Client: One residue catches the eye on this target: a tryptophan lying beside a largely helical surface that is rich in acidic side chains. The target is a Sel1 repeat family protein from Caballeronia sordidicola, and the binder is a nanobody. Here are the sequences we start from.

Target: MQIGIDKHPALRVTYALSLFAGTGGDSDSELANRILIDVLKDENAQDKLKGLSAAALGDSARLGRGEALDVELAKARYEMAFGFGHREAAQTLALYWENRWGCTASGDSVPNRAIAQKWYKRCGENNQKILQTASPIAS

Starting nanobody: DVQLQESGGGLVQAGGSLRLSCAASGSILSFQTNGWWRQAPGKEREFVARINRFGDIDLADSVKGRFTISIDSAENTLALQMNRLKPEDTAVYYCFAILYGRYWGQGTQVTVSS

Computed backbone of the complex, before any changes:
Amino acid sequence: MQIGIDKHPALRVTYALSLFAGTGGDSDSELANRILIDVLKDENAQDKLKGLSAAALGDSARLGRGEALDVELAKARYEMAFGFGHREAAQTLALYWENRWGCTASGDSVPNRAIAQKWYKRCGENNQKILQTASPIAS
Amino acid sequence: DVQLQESGGGLVQAGGSLRLSCAASGSILSFQTNGWWRQAPGKEREFVARINRFGDIDLADSVKGRFTISIDSAENTLALQMNRLKPEDTAVYYCFAILYGRYWGQGTQVTVSS
Repeated sequence: MQIGIDKHPALRVTYALSLFAGTGGDSDSELANRILIDVLKDENAQDKLKGLSAAALGDSARLGRGEALDVELAKARYEMAFGFGHREAAQTLALYWENRWGCTASGDSVPNRAIAQKWYKRCGENNQKILQTASPIAS
Repeated sequence: DVQLQESGGGLVQAGGSLRLSCAASGSILSFQTNGWWRQAPGKEREFVARINRFGDIDLADSVKGRFTISIDSAENTLALQMNRLKPEDTAVYYCFAILYGRYWGQGTQVTVSS
């Protein structure tokens, strides 16, 4: 089942997602996370696949799946997914910043409605434009 | 293998200012998120400030209006300008960066005397 997967980003993503659903527990989830990180690093992978990978990795950090729970890492990974055109990540981030997902279940995240409103607005924006222009430079 | 190193900590009297810097081994602009946390003696580490690639800035309520986070692309550093310092701001300050995983610096001590 491994032959050809290394050369096909879509098959790598599919395999990683199946590992989360399997019975292997933390070791399978750790492997899935590594595969998805490799997809993010693969310059030949399509943006759609990178977006899915970043979103799944966001879930892993949010839930402590195959890695330690990390709220800041989860938010950054969903932002990355949005940057790759995964528009669902904007709604995820808006709900997350309203403390409707992670704070009550798993962590110490502090709600910020101003940031949530930014992500709700971005649900209606062109994701490609945001990726191309959103480089925070201040000095 | 991202490496982060803080500088600019020290002793300052209440009401004073300090500017912390965080140098990165790679380009600071390549990270999805850059930020600062702090840990006071006997307390849990707490969030201070972050800036992401979209230009979104988030500050802890306790530092809003007093602290400013910025990136100096010419020096390849993340900065935290801390004004109107209070004794409650005494802590070890850690910079962090996120690309594929989270990376921490070693920390720099800030001590604010009353």

What should I know before we discuss edits?

Consultant: The tryptophan is the target's W97. Numbering simply runs along each chain. The binder's R50 lies against W97 and pairs with the target's E72, while its F54 covers a greasier patch around F82 and G83. At the other end, the binder's Y100 rests on I37 and L40. Every structure and every ranking here is computed; nothing has been measured. Each candidate is compared with the running best, which for now is the starting nanobody.

Client: Take Q32→D in CDR1 with L99→H in CDR3. Where does that candidate stand relative to the running best?

Consultant: Behind it, by a plain margin, in the predictions. The binder's Q32 lies against the target's A76, E79 and M80. D32 keeps only A76 and brings a negative charge near E79, so repulsion is a likely part of the loss. L99 has only a marginal contact with M80, and H99 has no lasting one, although neighbouring Y100 gains M80. The starting nanobody remains the running best.

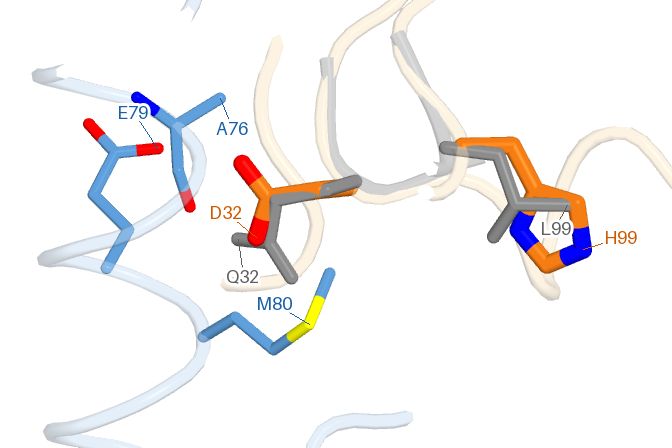
Q32→D and L99→H near target residues A76, E79 and M80, with the old side chains in gray, the new ones in orange and the target's residues in blue. Each close-up shows one of several predicted models, with close polar atoms joined by dashes; only those that persist from model to model count as bonds in the text.

Client: What does pairing R53→Q in CDR2 with I98→R in CDR3 do to the strength of the complex?

Consultant: It weakens it greatly, according to the model. The binder's I98 nestles against the target's E72, L73 and A76, whereas R53 has no stable contact. The prediction settles on no reliable arrangement for the new side chains, so their contacts can't be read. A plausible reason is that a long, charged arginine suits L73 and A76 poorly. The starting nanobody stays in place.

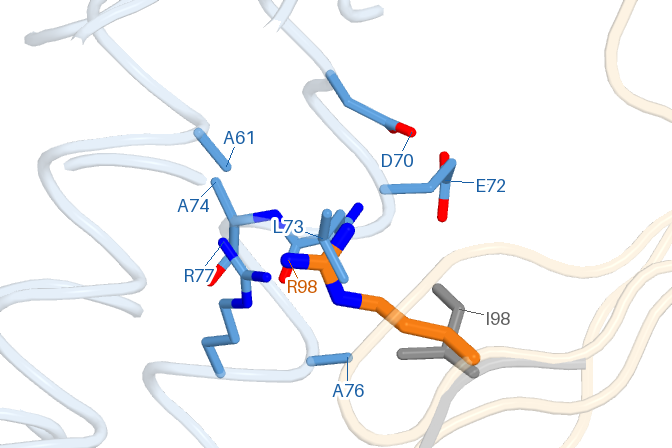
I98→R, laid onto the earlier design's pose, near target residues E72, L73 and A76.

Client: In which direction does the triple edit N52→D, L99→N and R102→N push binding?

Consultant: Downward, and by a large predicted step. In the running best, N52 hydrogen-bonds to the target's E79, and R102 forms a salt bridge with D70 while touching E72. The new contacts are too uncertain to describe. D52 would put a negative charge opposite E79, and N102 gives up the positive charge facing D70; either could hurt, and the trial can't separate them. Nothing is carried forward.

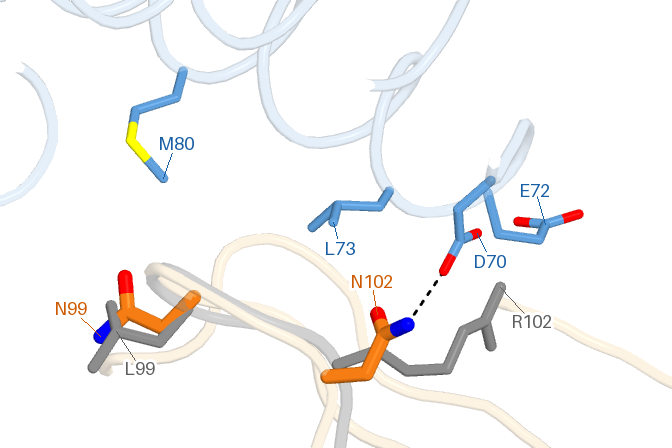
R102→N and L99→N near target residues D70, E72, L73 and M80.

Client: Would T33→Y, R53→Y and G55→Q together tighten or loosen the grip on the target?

Consultant: Loosen it, by a wide predicted margin. The running best gives little warning: T33 only grazes the target's A76 and E79, and neither R53 nor G55 holds a steady contact. The candidate's own placement is unreliable, so the contacts don't explain the drop. Bulky tyrosines may crowd the interface, but that is only an inference. The running best is unchanged.

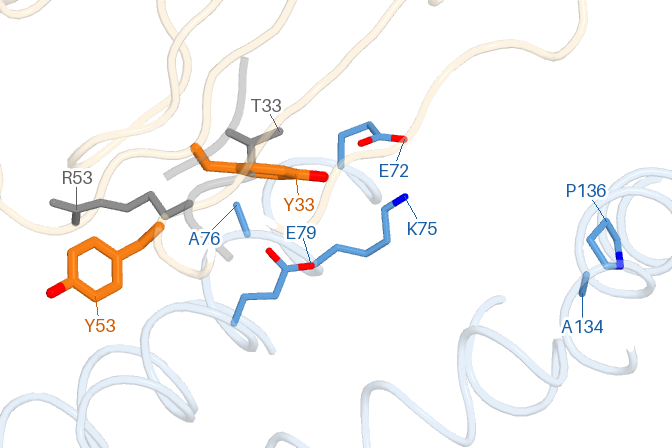
T33→Y and R53→Y near target residues E72, K75, A76 and E79.

Client: Where does L99→P with R102→F, both in CDR3, stand relative to the running best?

Consultant: Far behind it, as predicted. R102 bridges to the target's D70 and lies along E72. Phenylalanine carries no charge, so it can't replace that salt bridge, which probably contributes to the loss. L99 offers only a light touch on M80, and the effect of proline there isn't isolated. The new contacts can't be trusted, and the starting nanobody is kept.

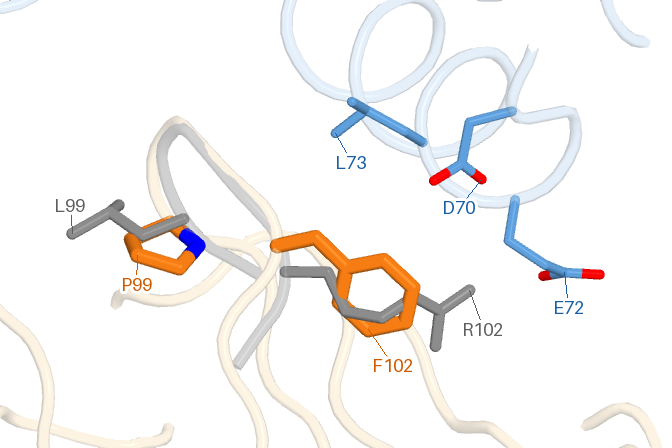
R102→F and L99→P near target residues D70, E72 and L73.

Client: What does F54→S in CDR2, combined with I98→F in CDR3, do to the strength of the complex?

Consultant: It weakens it plainly in the predictions. F54 covers the target's E79, F82, G83, I130 and A134, while I98 sits on E72, L73 and A76. Serine is small and polar, so it likely leaves much of that greasy patch uncovered. The effect of F98 can't be told apart, and the modelled pose isn't firm enough to show new contacts. Neither edit is kept.

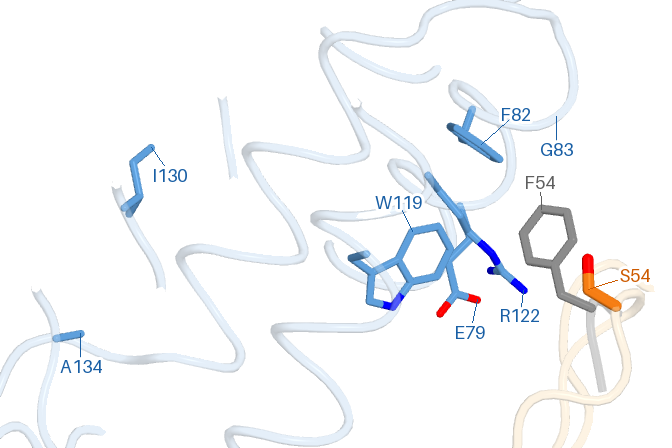
F54→S near target residues E79, F82, G83, I130 and A134.

Client: In which direction does F54→L, with G55→T and D58→G, push binding?

Consultant: Downward, by a plain predicted margin. F54 covers the same patch around the target's F82, and D58 lies against W97; G55 has no stable contact. Leucine stays greasy but lacks the aromatic ring, and glycine removes the side chain beside W97. Either change could cost binding, and the unsettled pose doesn't say which matters. The starting nanobody is still the running best.

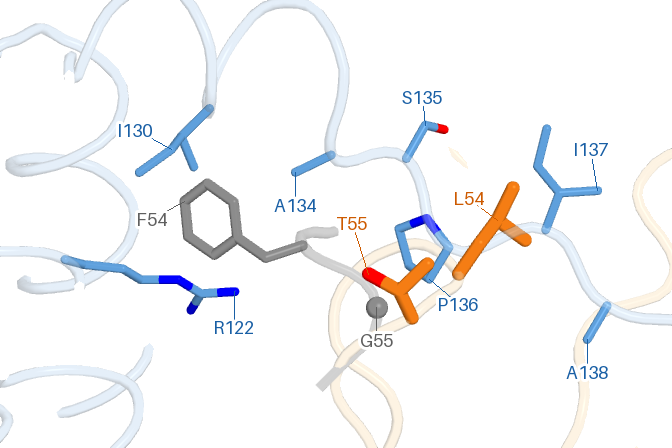
F54→L and G55→T, laid onto the earlier design's pose, near target residues R122, I130 and A134.

Client: Would T33→I, I57→W and R102→N tighten or loosen the grip?

Consultant: Loosen it, and by a large predicted amount. R102 is the only one of the three with a substantial contact, its salt bridge to the target's D70. Asparagine is neutral, so losing that charge pairing is a reasonable suspect. T33 barely reaches A76 and E79, and I57 makes no steady contact, but larger side chains there may also matter. The new arrangement is uncertain, and the edits are dropped.

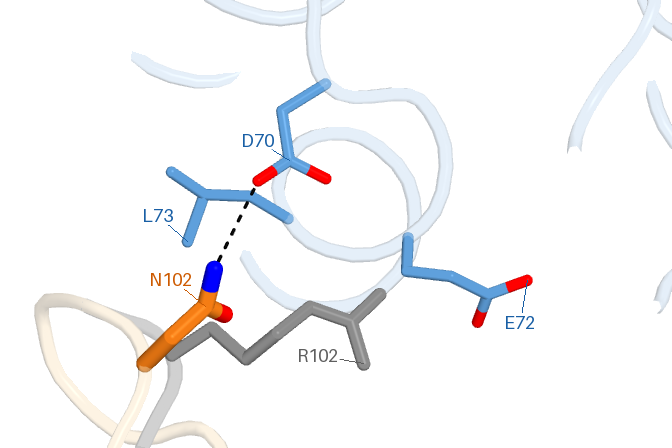
R102→N near target residues D70, E72 and L73.

Client: Where does T33→M with Y100→R stand relative to the running best?

Consultant: Far behind it, according to the predictions. Y100 rests on the target's I37, L40 and K41, and its backbone hydrogen-bonds to R77. Arginine replaces an aromatic ring with a positive charge near K41, a poor match on charge grounds. M33 changes too, so the blame can't be assigned with certainty, and no dependable new contacts emerge. The starting nanobody stays.

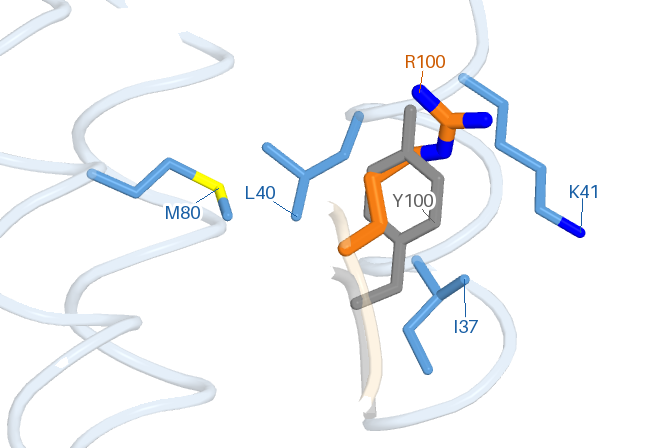
Y100→R near target residues I37, L40, K41 and M80.

Client: What does T33→A in CDR1 with R53→K in CDR2 do to the strength of the complex?

Consultant: It strengthens it plainly in the predictions. The edited positions look much as before: A33 still only brushes the target's A76 and E79, and K53 still has no steady contact. The pose shifts, however, and the binder's unedited R50 gains a salt bridge with E79. That extra charge pairing may account for the gain, though neither edit can be credited alone. A33 and K53 are carried into the new running best.

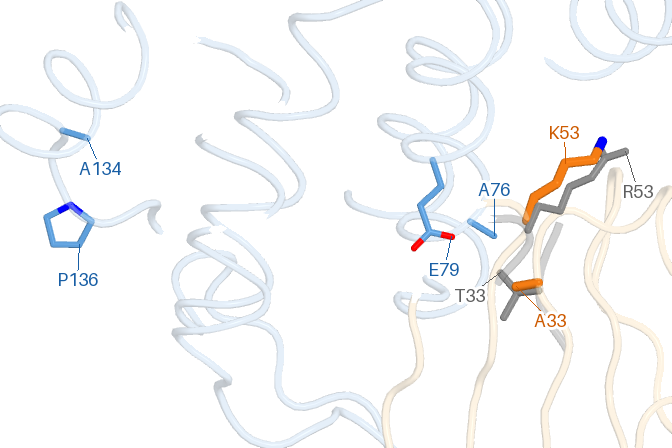
T33→A and R53→K near target residues A76, E79, A134 and P136.

Client: Starting from that design, in which direction do D58→N, G101→Y and R102→K push binding?

Consultant: Upward, by a plain predicted margin. N58 keeps the contacts D58 had with the target's W97 and I115. K102 keeps the salt bridge to D70, though it no longer lies along E72. Y101 now reaches I37, where G101 only skimmed L73. That added aromatic contact is a likely contributor, but the three edits aren't separated. All three join A33 and K53 in the running best.

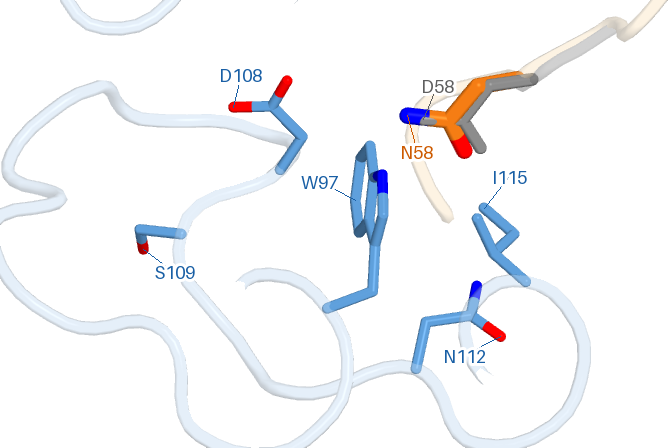
D58→N near target residues W97, D108, S109 and I115.

Client: Would Q32→N with Y100→R tighten or loosen the grip on the target?

Consultant: Loosen it, by a large predicted amount. Q32 touches the target's A76, E79 and M80, while Y100 covers I37, L40 and K41. N32 is a shorter side chain, and R100 again sets a positive charge near K41; that second mismatch is the clearer suspect. The pose is too uncertain to reveal the new contacts or divide the loss. The running best is unchanged.

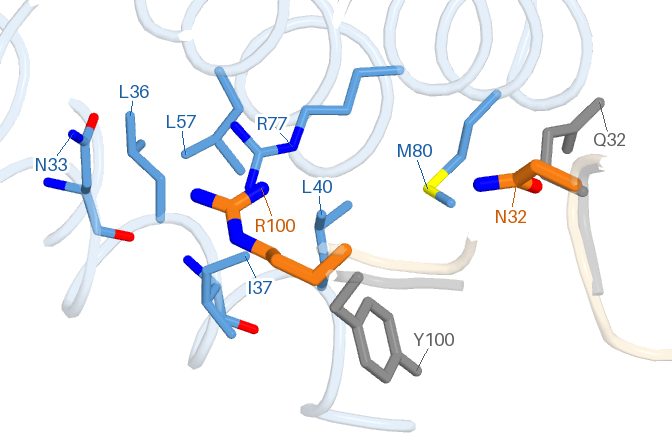
Y100→R and Q32→N, laid onto the earlier design's pose, near target residues I37, L40, R77 and M80.

Client: Where does the CDR3 triple I98→Q, Y101→W and K102→E stand relative to the running best?

Consultant: Far behind it, as predicted, and here the contacts are readable. Q98 hydrogen-bonds to the backbone of the target's E72 and keeps A76, but loses L73. W101 still covers I37. E102, however, places a negative charge near D70 where K102 had a salt bridge, so repulsion probably contributes. The pose also shifts: W37 gains E72, but F96 loses it and Y100 loses I37. None of the edits is kept.

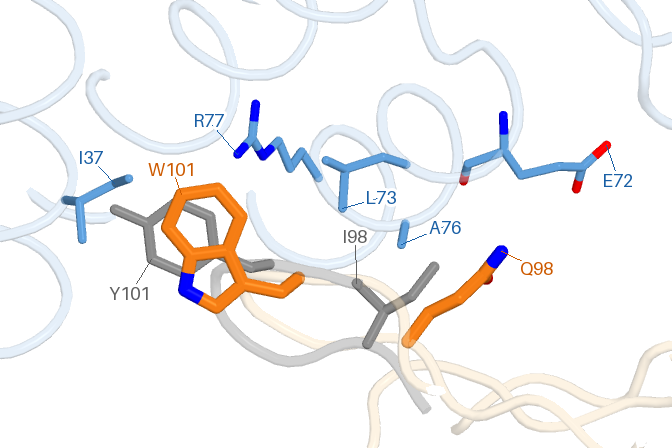
I98→Q and Y101→W near target residues I37, E72, L73, A76 and R77.

Client: What does combining A33→L, N58→K and F96→L do to the strength of the complex?

Consultant: It weakens it plainly in the predictions. K58 moves from the target's W97 and I115 to D108, an attractive charge match that doesn't rescue the whole. L33 just grazes A76, and L96 loses the contact F96 had with E72. Elsewhere, R50 gives up its salt bridge with E72, a likely cost, and I98 loses contact with E72 too. The responsible edit isn't isolated, so the running best stands.

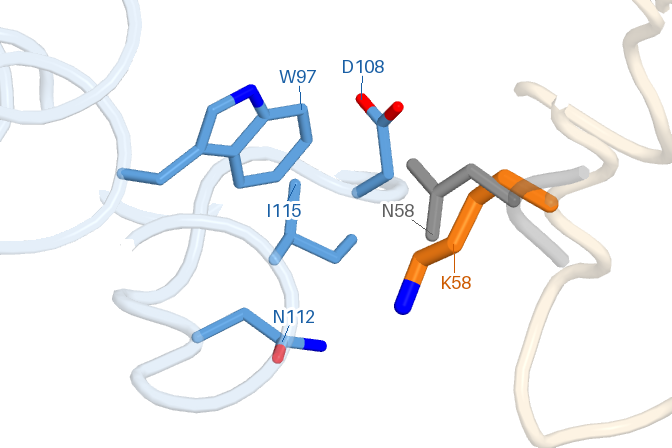
N58→K near target residues W97, D108, N112 and I115.

Client: In which direction does D56→N with N58→Y, both in CDR2, push binding?

Consultant: Downward, by a large predicted step. In the running best, D56 makes a salt bridge with the target's R122, and N58 lies against W97 and I115. N56 has no charge to keep that bridge and makes no steady contact. Y58 loses its partners as well, despite being aromatic, and the whole pose shifts. The missing charge pairing is a likely factor, not a proven sole cause. Both edits are set aside.

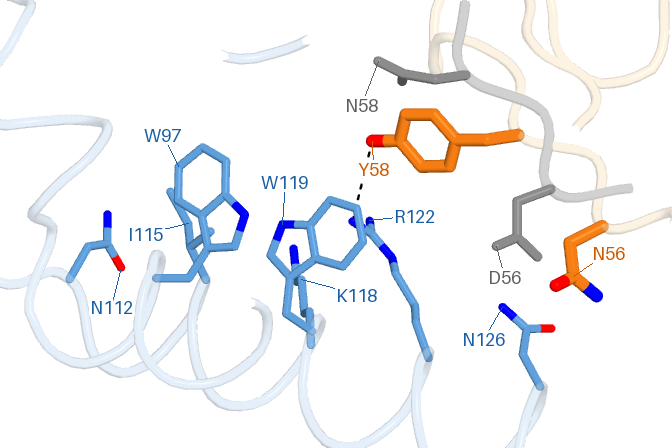
N58→Y and D56→N near target residues W97, I115, K118 and R122.

Client: Would N34→M in CDR1 with F96→L in CDR3 tighten or loosen the grip?

Consultant: Tighten it, by a plain predicted margin. The edited side chains don't explain this directly: M34 makes no steady target contact, as N34 did not, and L96 loses the target's E72. The gains lie elsewhere. W37 now covers E72, and K102 makes closer contact with D70 and L73. Those contacts may help, but the two edits can't be ranked against each other. M34 and L96 join the running best.

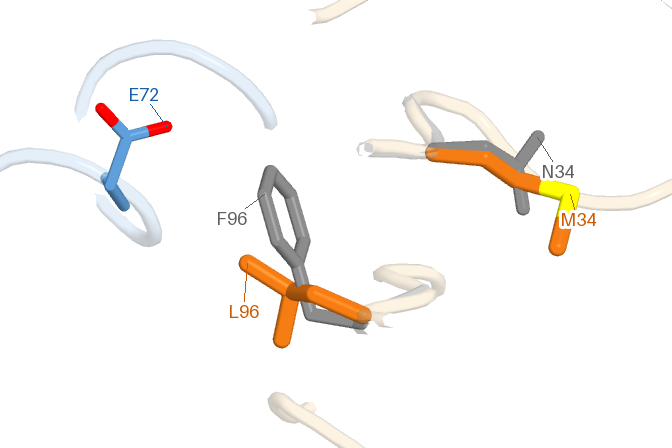
F96→L and N34→M near target residue E72.

Client: Where does N58→E with L99→P stand relative to the running best?

Consultant: About level with it, in the predictions. E58 gains a salt bridge with the target's K75 and touches W97, but it also sits near the negative charge of E79. P99 merely grazes M80, as L99 does. Y100 picks up M80 but loses I37, and K102 loses L73. These gains and losses may roughly cancel. Neither edit is carried forward.

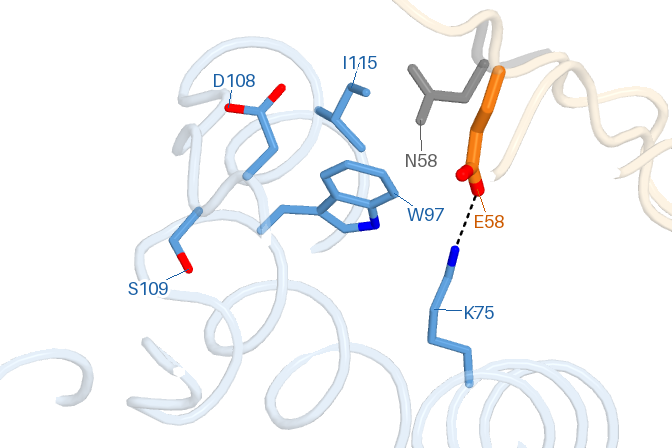
N58→E near target residues K75, W97, D108, S109 and I115.

Client: What does D56→S with L99→I and Y101→G do to the strength of the complex?

Consultant: It weakens it plainly, according to the model. D56 bridges to the target's K118 and R122; uncharged S56 only brushes K118. G101 loses the contact Y101 made with I37, while I99 still grazes M80. R50 gains K75, but K102 loses L73. The lost charge pairing at D56 is a likely contributor, though Y101→G may matter as well. The running best keeps its place.

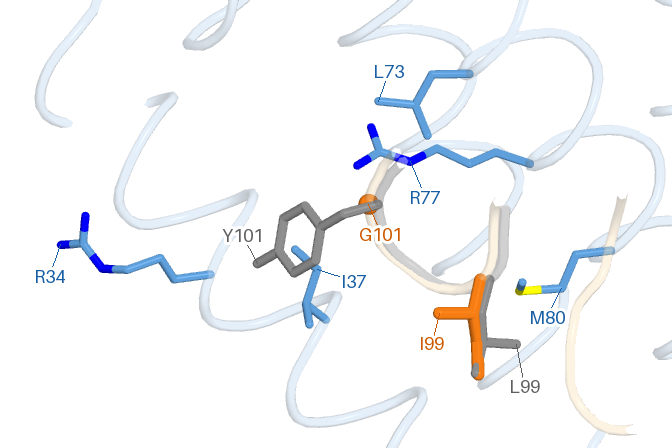
Y101→G and L99→I near target residues I37, L73, R77 and M80.

Client: Which design finishes as the overall best, and what does it contain?

Consultant: It is the design with A33, M34, K53, N58, L96, Y101 and K102. Its predicted binding is far stronger than the starting nanobody's, and its modelled interface is confident. Whether it binds in reality remains unknown.

Overall best nanobody: DVQLQESGGGLVQAGGSLRLSCAASGSILSFQAMGWWRQAPGKEREFVARINKFGDINLADSVKGRFTISIDSAENTLALQMNRLKPEDTAVYYCLAILYYKYWGQGTQVTVSS

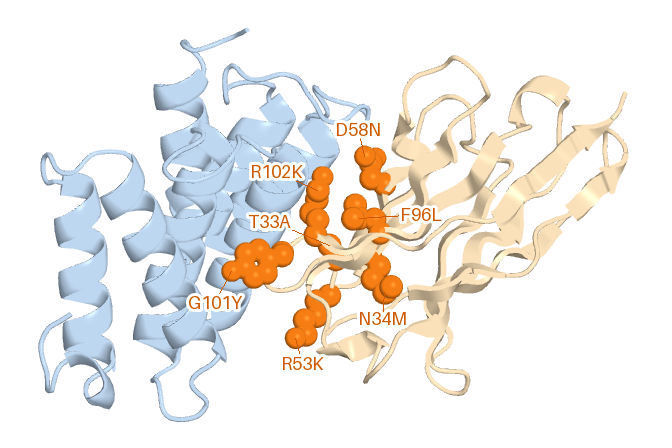
The whole final complex, with the target in pale blue, the binder in pale orange and the side chains that differ from the start as orange spheres.

Client: So what does this target want from a binder?

Consultant: The predictions favor matching its charges while keeping its greasy patches covered. The binder's R50, never edited, pairs with the target's E72 and E79. Position 102 favors a positive side chain facing D70: arginine and lysine both appear in leading designs, while asparagine, phenylalanine and glutamate appear only in losing combinations. D56 answers K118 and R122, and both neutral replacements come with losses.

For the greasy contacts, keep F54 over F82 and G83, I98 beside E72 and A76, and Y100 over I37 and L40. Every replacement tried at these three positions sits in a weaker candidate, though always alongside other edits. Y101 adds cover on I37. Q32 and N52 suit the area around E79 as polar, uncharged side chains; an added negative charge there is a risk.

Position 33 seems to prefer something small: alanine is carried forward, while tyrosine, isoleucine, methionine and leucine all arrive in losing sets. Position 58 is more forgiving. Aspartate and asparagine both work beside W97, and glutamate comes out level, but glycine, lysine and tyrosine accompany losses.

Above all, avoid placing like charges together or trading a well-packed side chain for a charged one. Treat these as leads for testing, because most edits were tried in company and their separate effects remain unresolved.